# Reading a Nanobody Interface, One Substitution at a Time

Target, carrier domain-containing protein from *Campylobacter sputorum*: MDKKIADIVINCLDETVQNYTDLTLKADENTIIFGENGALDSLALVALISEIESEISNKFNKDIILASEKAMSMKNSPFLNVKSLSKFIYEEMNESNGN

Starting nanobody, the first reference: QVQLVESGGGLVQPGGSLRLSCAASGSTFSLKWHGWYRQAPGKQRELVAHINNRGKTLYADSVKGRFTISRDNAKNTVYLQMNSLKPEDTAVYYCNEISDDEFLKIYFSGVLKGSWGQGTQVTVSS

In silico complex, binder last:
């Protein structure tokens, strides 16, 4: 469910911003995560991704890998904002079903 | 230019502790990022812990609660305190010094960017 995934991303992002940055923000679907004007540096981004992978494993019993060479090579970065990351997670979960 | 020297490895029984040190020279230590990675025989080098120039830390899930990374800017030294050691922690441990943009390349792609030490062996065996 796209809404469930987006809620996971938003909750994890809010925690990561609180723990790794001095920013005060409440994330939404358009929040820029990484890159120019992004909330997170690369360490915080990896912390976010690791927490999301853990939450997906716990809530959906699926082990996906978002921190991958595939993600780094995509023409449009999945880590740009909440919406793009949520879409990427959904696609990776569906590929995991093929196993 | 930048030289990193690890020490503190050795043979220890399960449940034991070790403290690794990595002394750096030839760098602007306080402005850089530092990490500990490990490589077991037949496996790829993996992140253990990382600390950025602001003191924020990241740990692999397998070591959370048991290992602590820290650094002393006055001594240009990064440390890894390893407690409750298990046989699966047996590996060569490497420290590195990098800039922030190099971190993603190492983490996502396994590319060994930045400065690395020669490694120190940690063996956990009864």
């Amino acid at each position: 469910m796209d809404k469930k995934i987006a809620d996971i991303v938003i909750n994890c992002l809010d925690e990561t911003v609180q723990n790794y940055t001095d920013l005060t923000l409440k994330a939404d679907e358009n929040t820029i995560i990484f890159g120019e004007n992004g909330a997170l540096d690369s360490l915080a981004l990896v912390a976010l991704i690791s927490e999301i992978e853990s939450e997906i494993s716990n809530k959906f019993n699926k082990d996906i890998i978002l921190a991958s060479e595939k993600a780094m090579s995509m023409k449009n970065s999945p880590f740009l904002n909440v919406k793009s990351l949520s879409k990427f997670i959904y696609e990776e979960m569906n590929e995991s079903n093929g196993n | 230019q930048v030289q990193l020297v690890e020490s503190g490895g050795g043979l220890v029984q399960p449940g034991g502790s070790l403290r690794l040190s990595c002394a750096a020279s030839g760098s602007t230590f306080s402005l850089k990022w530092h990490g500990w990675y490990r490589q077991a025989p037949g496996k790829q080098r993996e992140l253990v812990a990382h600390i950025n120039n602001r003191g924020k830390t990241l740990y692999a899930d397998s070591v959370k609660g048991r290992f602590t990374i820290s650094r002393d800017n006055a001594k240009n030294t990064v440390y890894l305190q390893m407690n409750s050691l298990k046989p699966e922690d047996t590996a060569v441990y490497y420290c590195n010094e990098i800039s922030d943009d190099e971190f993603l390349k190492i983490y996502f792609s396994g590319v060994l960017k930045g400065s690395w030490g020669q490694g120190t062996q940690v063996t956990v065996s009864s």

Every structure and binding change described here is a computational model's prediction, not an observation. Residues are numbered sequentially along each chain.

## 1. Phe108→Leu

Q: Phe108, in the nanobody's CDR3, packs against the target's Ile49, Ala67, Ser68, Met72 and Phe79. Is the Phe108→Leu variant predicted to strengthen or weaken binding to the target?

A: Predicted to weaken it, so the reference stays. Leu108 keeps only Ala67 and Met72, although the binder's Asn52 gains a hydrogen bond to the target's Asp41. Leucine is smaller and lacks the aromatic ring, which probably leaves this hydrophobic site less well filled.

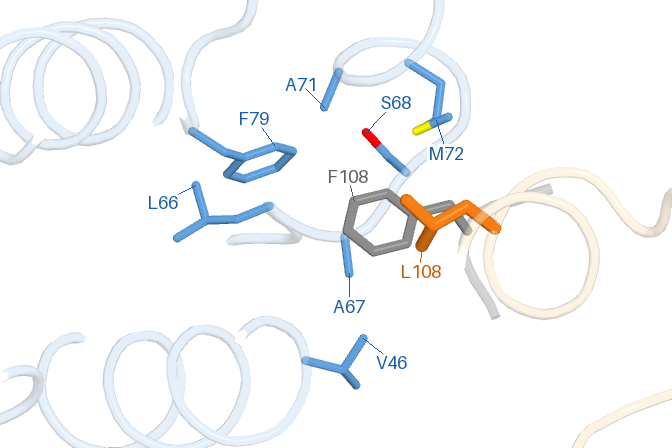
Phe108→Leu, with the old side chain in gray, the new one in orange and target residues, including Ala67, Met72 and Phe79, in blue. Each close-up shows one of several predicted models, with close polar atoms joined by dashes; some don't hold up in repeat predictions, and the text doesn't count them.

## 2. Leu58→Glu

Q: Leu58, in CDR2, packs on Leu43, Val46 and Ala47, all on target helices. How is the predicted favourability of binding affected by Leu58→Glu?

A: It is predicted to go down, by a large margin, and the reference is unchanged. The model finds no reliable placement for this variant, so its contacts cannot be read. A likely reason is that a negative charge suits this hydrophobic patch poorly.

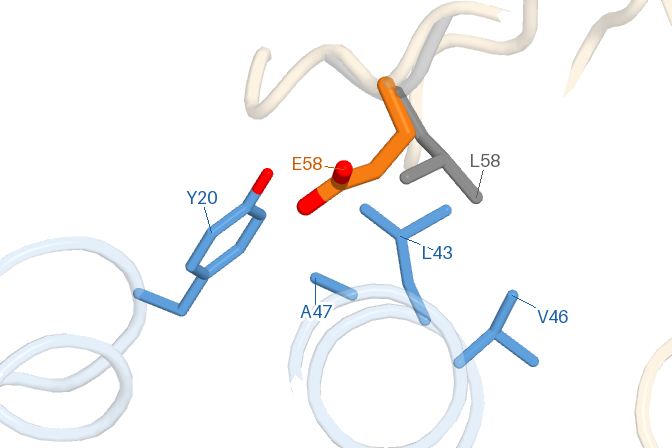
Leu58→Glu, laid onto the earlier design's pose, near the target's Tyr20, Leu43, Val46 and Ala47.

## 3. Phe108→Asn

Q: Back at Phe108, which sits against the target's Ile49, Ala67, Ser68, Met72 and Phe79, should Phe108→Asn be avoided?

A: Yes, predicted binding drops sharply, and the reference stays. Again the model does not settle on a trustworthy pose. Asparagine is small and polar, so it probably cannot replace the hydrophobic contact a phenylalanine makes here.

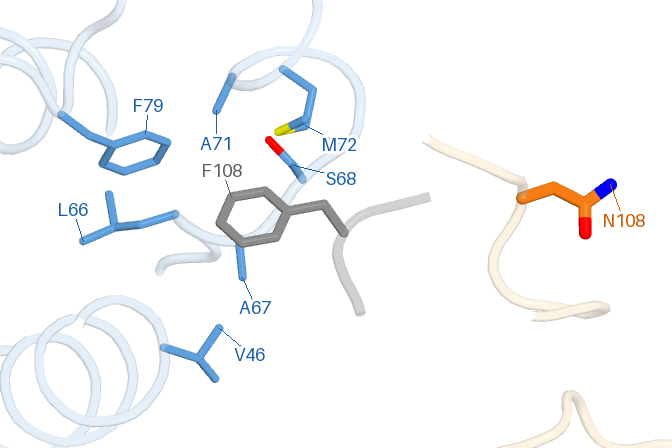
Phe108→Asn, laid onto the earlier design's pose, near the target's Ala67, Ser68, Met72 and Phe79.

## 4. Leu104→Phe

Q: Leu104, in CDR3, touches the target's Phe34, Ser42 and Leu45. Is the Leu104→Phe variant predicted to strengthen or weaken binding?

A: Predicted to weaken it greatly, so the reference keeps Leu104. No dependable pose emerges. Both side chains are hydrophobic, so size is the likelier problem: the bulkier ring may not fit where leucine does.

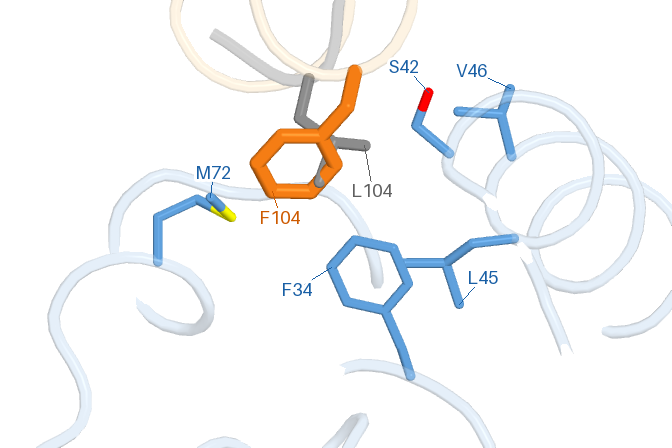
Leu104→Phe, near the target's Phe34, Ser42, Leu45, Val46 and Met72.

## 5. Lys113→Tyr

Q: Lys113 lies in CDR3 but makes no steady contact with the target. How is the predicted favourability of binding affected by Lys113→Tyr?

A: It is predicted to go up, by a large margin, and this variant becomes the reference. Tyr113 makes no steady target contact either. Elsewhere, Trp33 gains packing on the target's Ser42, Leu58 on Tyr20 and Phe108 on Ala71, while His50 loses Leu43 and Thr57 loses its backbone hydrogen bond to Tyr20. These mixed changes do not explain the size of the gain; an indirect effect within the nanobody is possible.

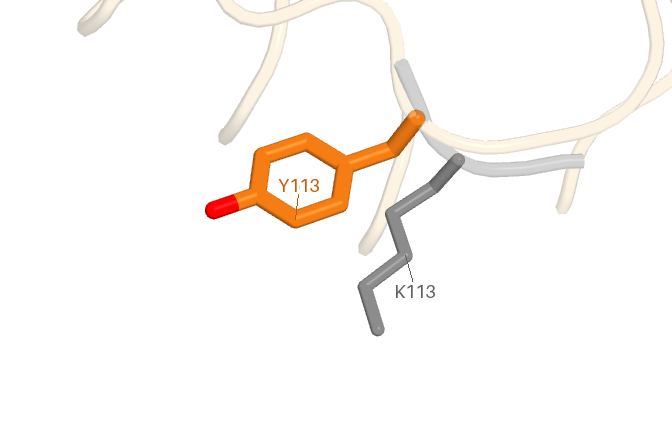
Lys113→Tyr, where no target residue is close enough to be drawn.

## 6. Phe108→Leu, in the new reference

Q: With Tyr113 in place, Phe108 packs on the target's Ile49, Ala67, Ser68, Ala71, Met72 and Phe79. Should Phe108→Leu be avoided in this background?

A: Yes, predicted binding drops, and the reference keeps Phe108. Leu108 holds Ala67, Met72 and Phe79 and forms a backbone-to-backbone hydrogen bond with the target's Glu69. Asp100 also gains a hydrogen bond to Ser42, but comes near the like-charged Asp41, and Leu104 loses Ser42. As before, the smaller side chain probably gives up too much hydrophobic contact.

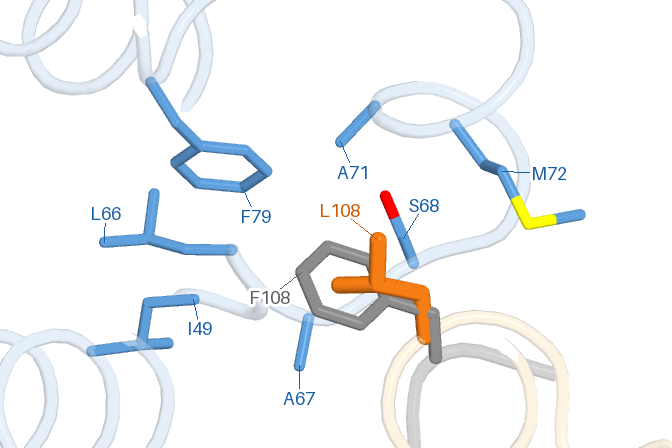
Phe108→Leu in the Tyr113 background, near the target's Ile49, Ala67, Met72 and Phe79.

## 7. Lys56→Arg

Q: In the reference, Lys56 of CDR2 makes only slight contact with the target's Tyr20, Asp22 and Leu43. Is the Lys56→Arg variant predicted to strengthen or weaken binding?

A: Predicted to strengthen it, so Arg56 is carried forward. It packs on the target's Tyr20 and Thr21, hydrogen-bonds to the backbone of Tyr20 and forms a salt bridge with Asp22. Arginine keeps the positive charge and offers more ways to hydrogen-bond, which probably helps beside an acidic residue.

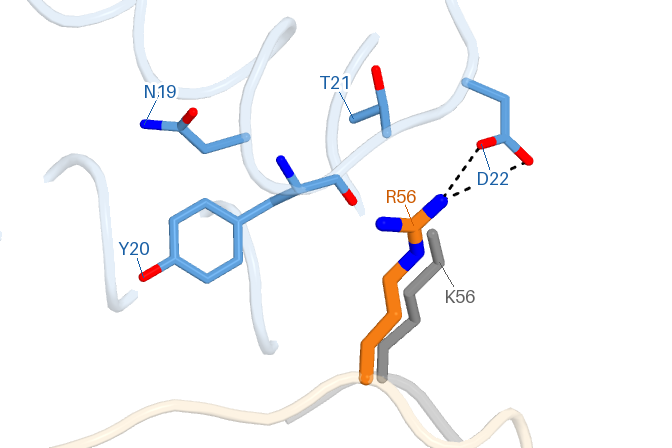
Lys56→Arg, near the target's Asn19, Tyr20, Thr21 and Asp22.

## 8. Leu58→His

Q: Leu58 now packs on the target's Tyr20 as well as Leu43, Val46 and Ala47. How is the predicted favourability of binding affected by Leu58→His?

A: It is predicted to go down steeply, and the reference keeps Leu58. His58 retains Leu43 and Ala47 but loses Tyr20 and Val46. Histidine is more polar than leucine, a probable handicap against mostly hydrophobic neighbors.

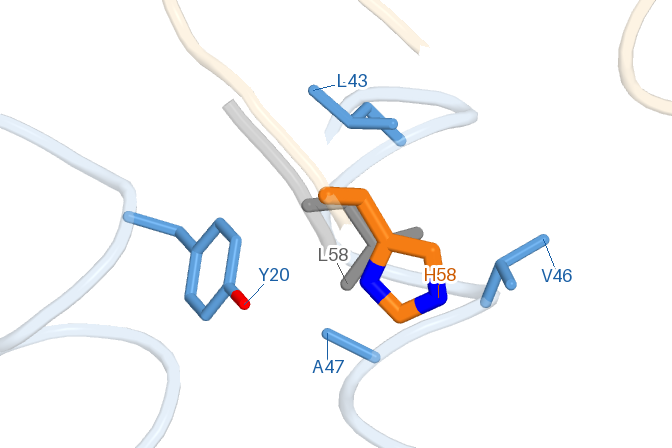
Leu58→His, near the target's Tyr20, Leu43, Val46 and Ala47.

## 9. Ser109→Arg

Q: Ser109, in CDR3, packs on Glu69, a helical residue of the target. Should Ser109→Arg be avoided?

A: Yes, predicted binding drops, and Ser109 stays in the reference. Yet Arg109 keeps Glu69, adds a salt bridge to it and also reaches Met72. The contacts alone therefore do not explain the loss; an added salt bridge is no guarantee of a better prediction.

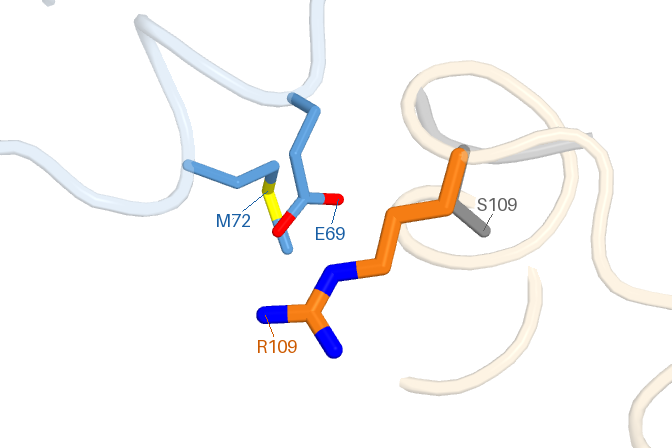
Ser109→Arg, near the target's Glu69 and Met72.

## 10. Phe103→Val

Q: Phe103, in CDR3, packs on the target's Ser42, Leu43 and Val46, which lie on a helix. Is the Phe103→Val variant predicted to strengthen or weaken binding?

A: Predicted to weaken it greatly, leaving the reference as it was. The model gives no reliable pose. Valine is hydrophobic but much smaller than phenylalanine, so it probably covers too little of this surface.

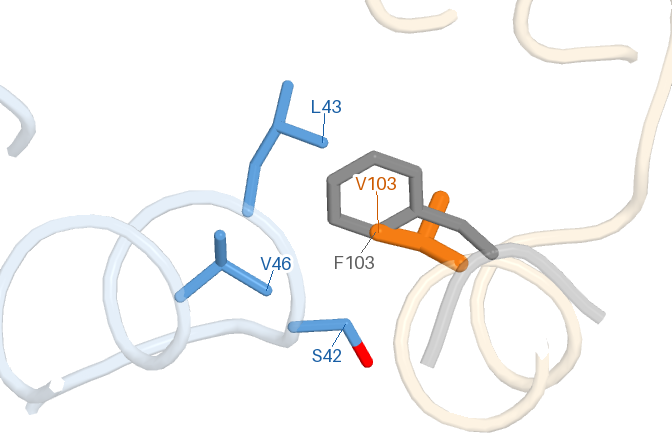
Phe103→Val, near the target's Ser42, Leu43 and Val46.

## 11. Phe103→Leu

Q: At the same residue, with the same three target neighbors, how is the predicted favourability of binding affected by Phe103→Leu?

A: It is predicted to go down, though less severely than with valine, and the reference keeps Phe103. Leu103 still packs on Leu43 and Val46 but loses Ser42. Leucine is larger than valine yet lacks phenylalanine's ring, which may account for the intermediate result.

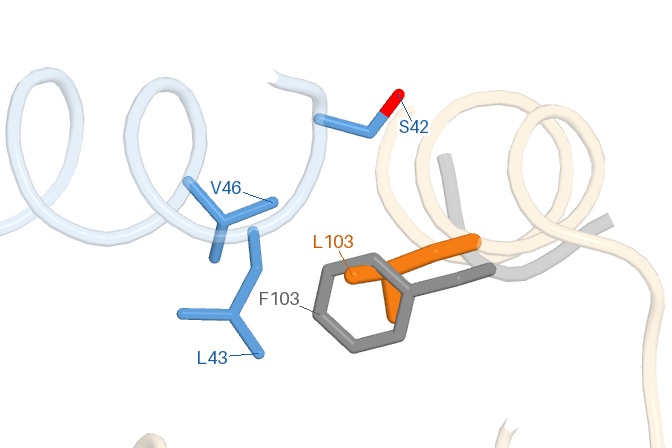
Phe103→Leu, near the target's Ser42, Leu43 and Val46.

## 12. Arg56→Asn

Q: Arg56 packs on the target's Tyr20 and Thr21, hydrogen-bonds to Tyr20's backbone and pairs with Asp22. Should Arg56→Asn be avoided?

A: Yes, predicted binding drops, and Arg56 remains in the reference. Asn56 only grazes Tyr20 and Leu43. Asparagine is shorter and uncharged, so it cannot form the salt bridge with Asp22, a likely part of the loss.

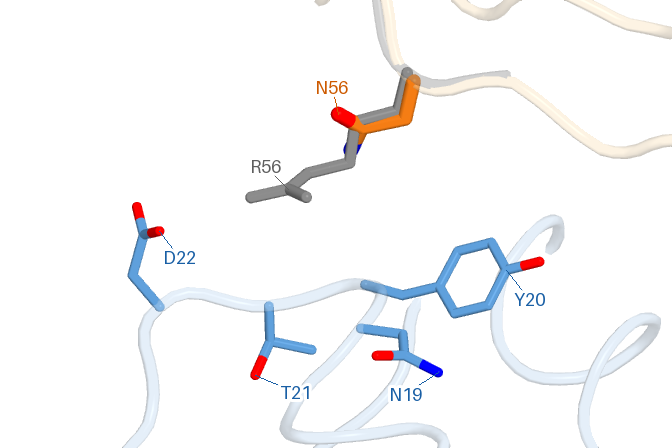
Arg56→Asn, near the target's Asn19, Tyr20, Thr21 and Asp22.

## 13. Leu58→Ile

Q: Leu58 packs on the target's Tyr20, Leu43, Val46 and Ala47. Is the Leu58→Ile variant predicted to strengthen or weaken binding?

A: Predicted to weaken it, so the reference still has Leu58. Ile58 keeps Leu43, Val46 and Ala47 but loses Tyr20. The two side chains are equally hydrophobic in broad terms, so their different branching is the probable cause.

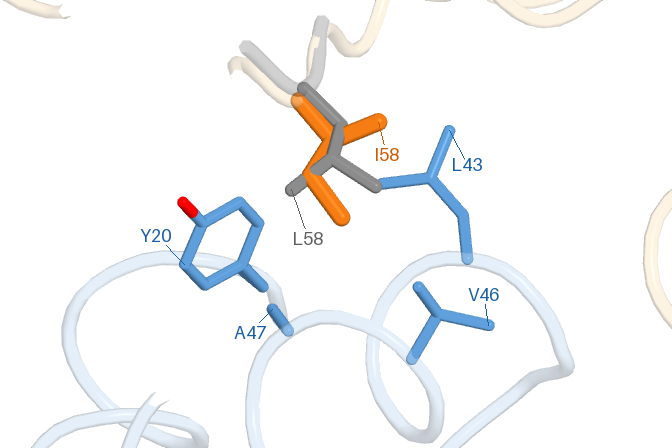
Leu58→Ile, near the target's Tyr20, Leu43, Val46 and Ala47.

## 14. Tyr107→Arg

Q: Tyr107, in CDR3, packs on the target's Val46 and Ala67. How is the predicted favourability of binding affected by Tyr107→Arg?

A: It is predicted to go down by a large margin, and the reference is unchanged. Arg107 keeps both contacts and adds a salt bridge with the target's Glu53, so the contact list does not account for the loss. Replacing an aromatic ring with a charge beside hydrophobic residues may be part of it.

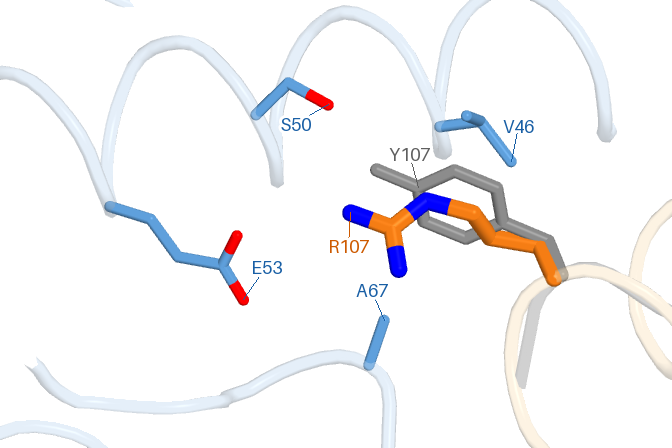
Tyr107→Arg, near the target's Val46, Ser50, Glu53 and Ala67.

## 15. Leu58→Ile with Phe103→Asp

Q: This variant changes Leu58, which packs on the target's Tyr20, Leu43, Val46 and Ala47, and Phe103, which packs on Ser42, Leu43 and Val46. Should Leu58→Ile with Phe103→Asp be avoided?

A: Yes, predicted binding drops sharply, and the reference keeps both original residues. No reliable pose is found. Leu58→Ile alone costs less, so the aspartate, a charge facing hydrophobic residues, probably adds to the harm, though it is not tested alone.

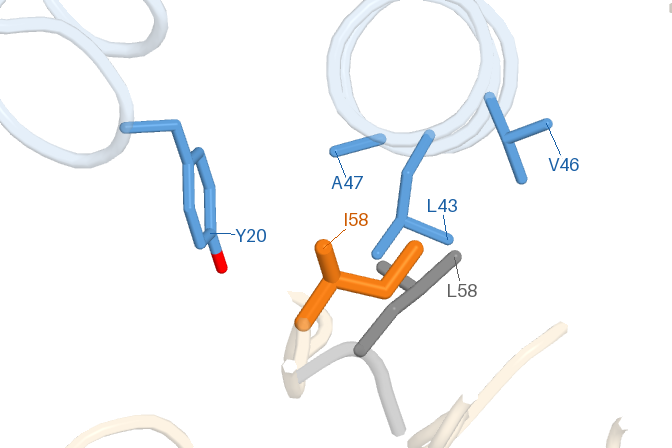
Leu58→Ile from the double variant, near the target's Tyr20, Leu43, Val46 and Ala47.

## 16. Asn52→Thr with Asp100→Glu

Q: Asn52, in CDR2, packs on the target's Leu43, while Asp100, in CDR3, makes only marginal contact with Ser42. Is the Asn52→Thr, Asp100→Glu variant predicted to strengthen or weaken binding?

A: Predicted to strengthen it, so both substitutions enter the reference. Thr52 keeps Leu43. Glu100 packs on Ser42 and hydrogen-bonds to both its side chain and backbone, despite lying near the like-charged Asp41; Phe108 loses Ala71. Glutamate's extra length may help it engage Ser42, but the pair is not separated, so neither substitution can claim the gain.

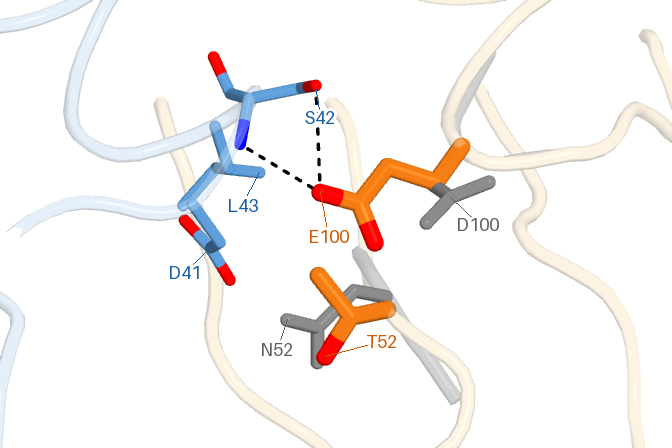
Asn52→Thr and Asp100→Glu, near the target's Asp41, Ser42 and Leu43.

## The final design

The overall best is the last reference, carrying Asn52→Thr, Lys56→Arg, Asp100→Glu and Lys113→Tyr. It is predicted to bind far better than the starting nanobody; whether it binds in reality is unknown.

Final nanobody: QVQLVESGGGLVQPGGSLRLSCAASGSTFSLKWHGWYRQAPGKQRELVAHITNRGRTLYADSVKGRFTISRDNAKNTVYLQMNSLKPEDTAVYYCNEISEDEFLKIYFSGVLYGSWGQGTQVTVSS

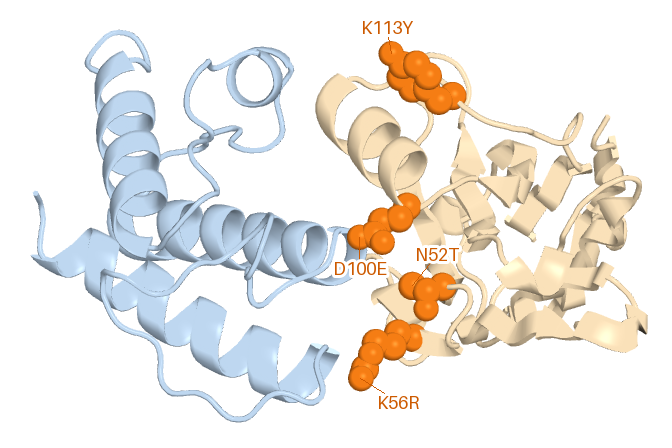
The whole final complex, with the target in pale blue, the binder in pale orange and the side chains that differ from the start as orange spheres.

## What this target wants from a binder

The predictions favor a hydrophobic core with specific shapes. Position 58 wants leucine: isoleucine, histidine and glutamate all fare worse against the patch around the target's Leu43, Val46 and Ala47. Positions 103 and 108 favor phenylalanine; leucine costs something at both, and valine at 103 or asparagine at 108 costs much more. Leucine suits 104 better than phenylalanine, and tyrosine suits 107 better than arginine.

At the polar edge, position 56 favors arginine, near the target's Tyr20 and Asp22, over lysine or asparagine. Serine is preferred to arginine at 109, even though arginine pairs with Glu69. Threonine at 52 and glutamate at 100 are favored together, with their separate shares unknown. Tyrosine at 113 helps without touching the target, for reasons the contacts leave open.

What to avoid, on these predictions, is polar or charged side chains in the hydrophobic core, undersized replacements for its phenylalanines, and the assumption that a new salt bridge or a bigger ring must improve binding.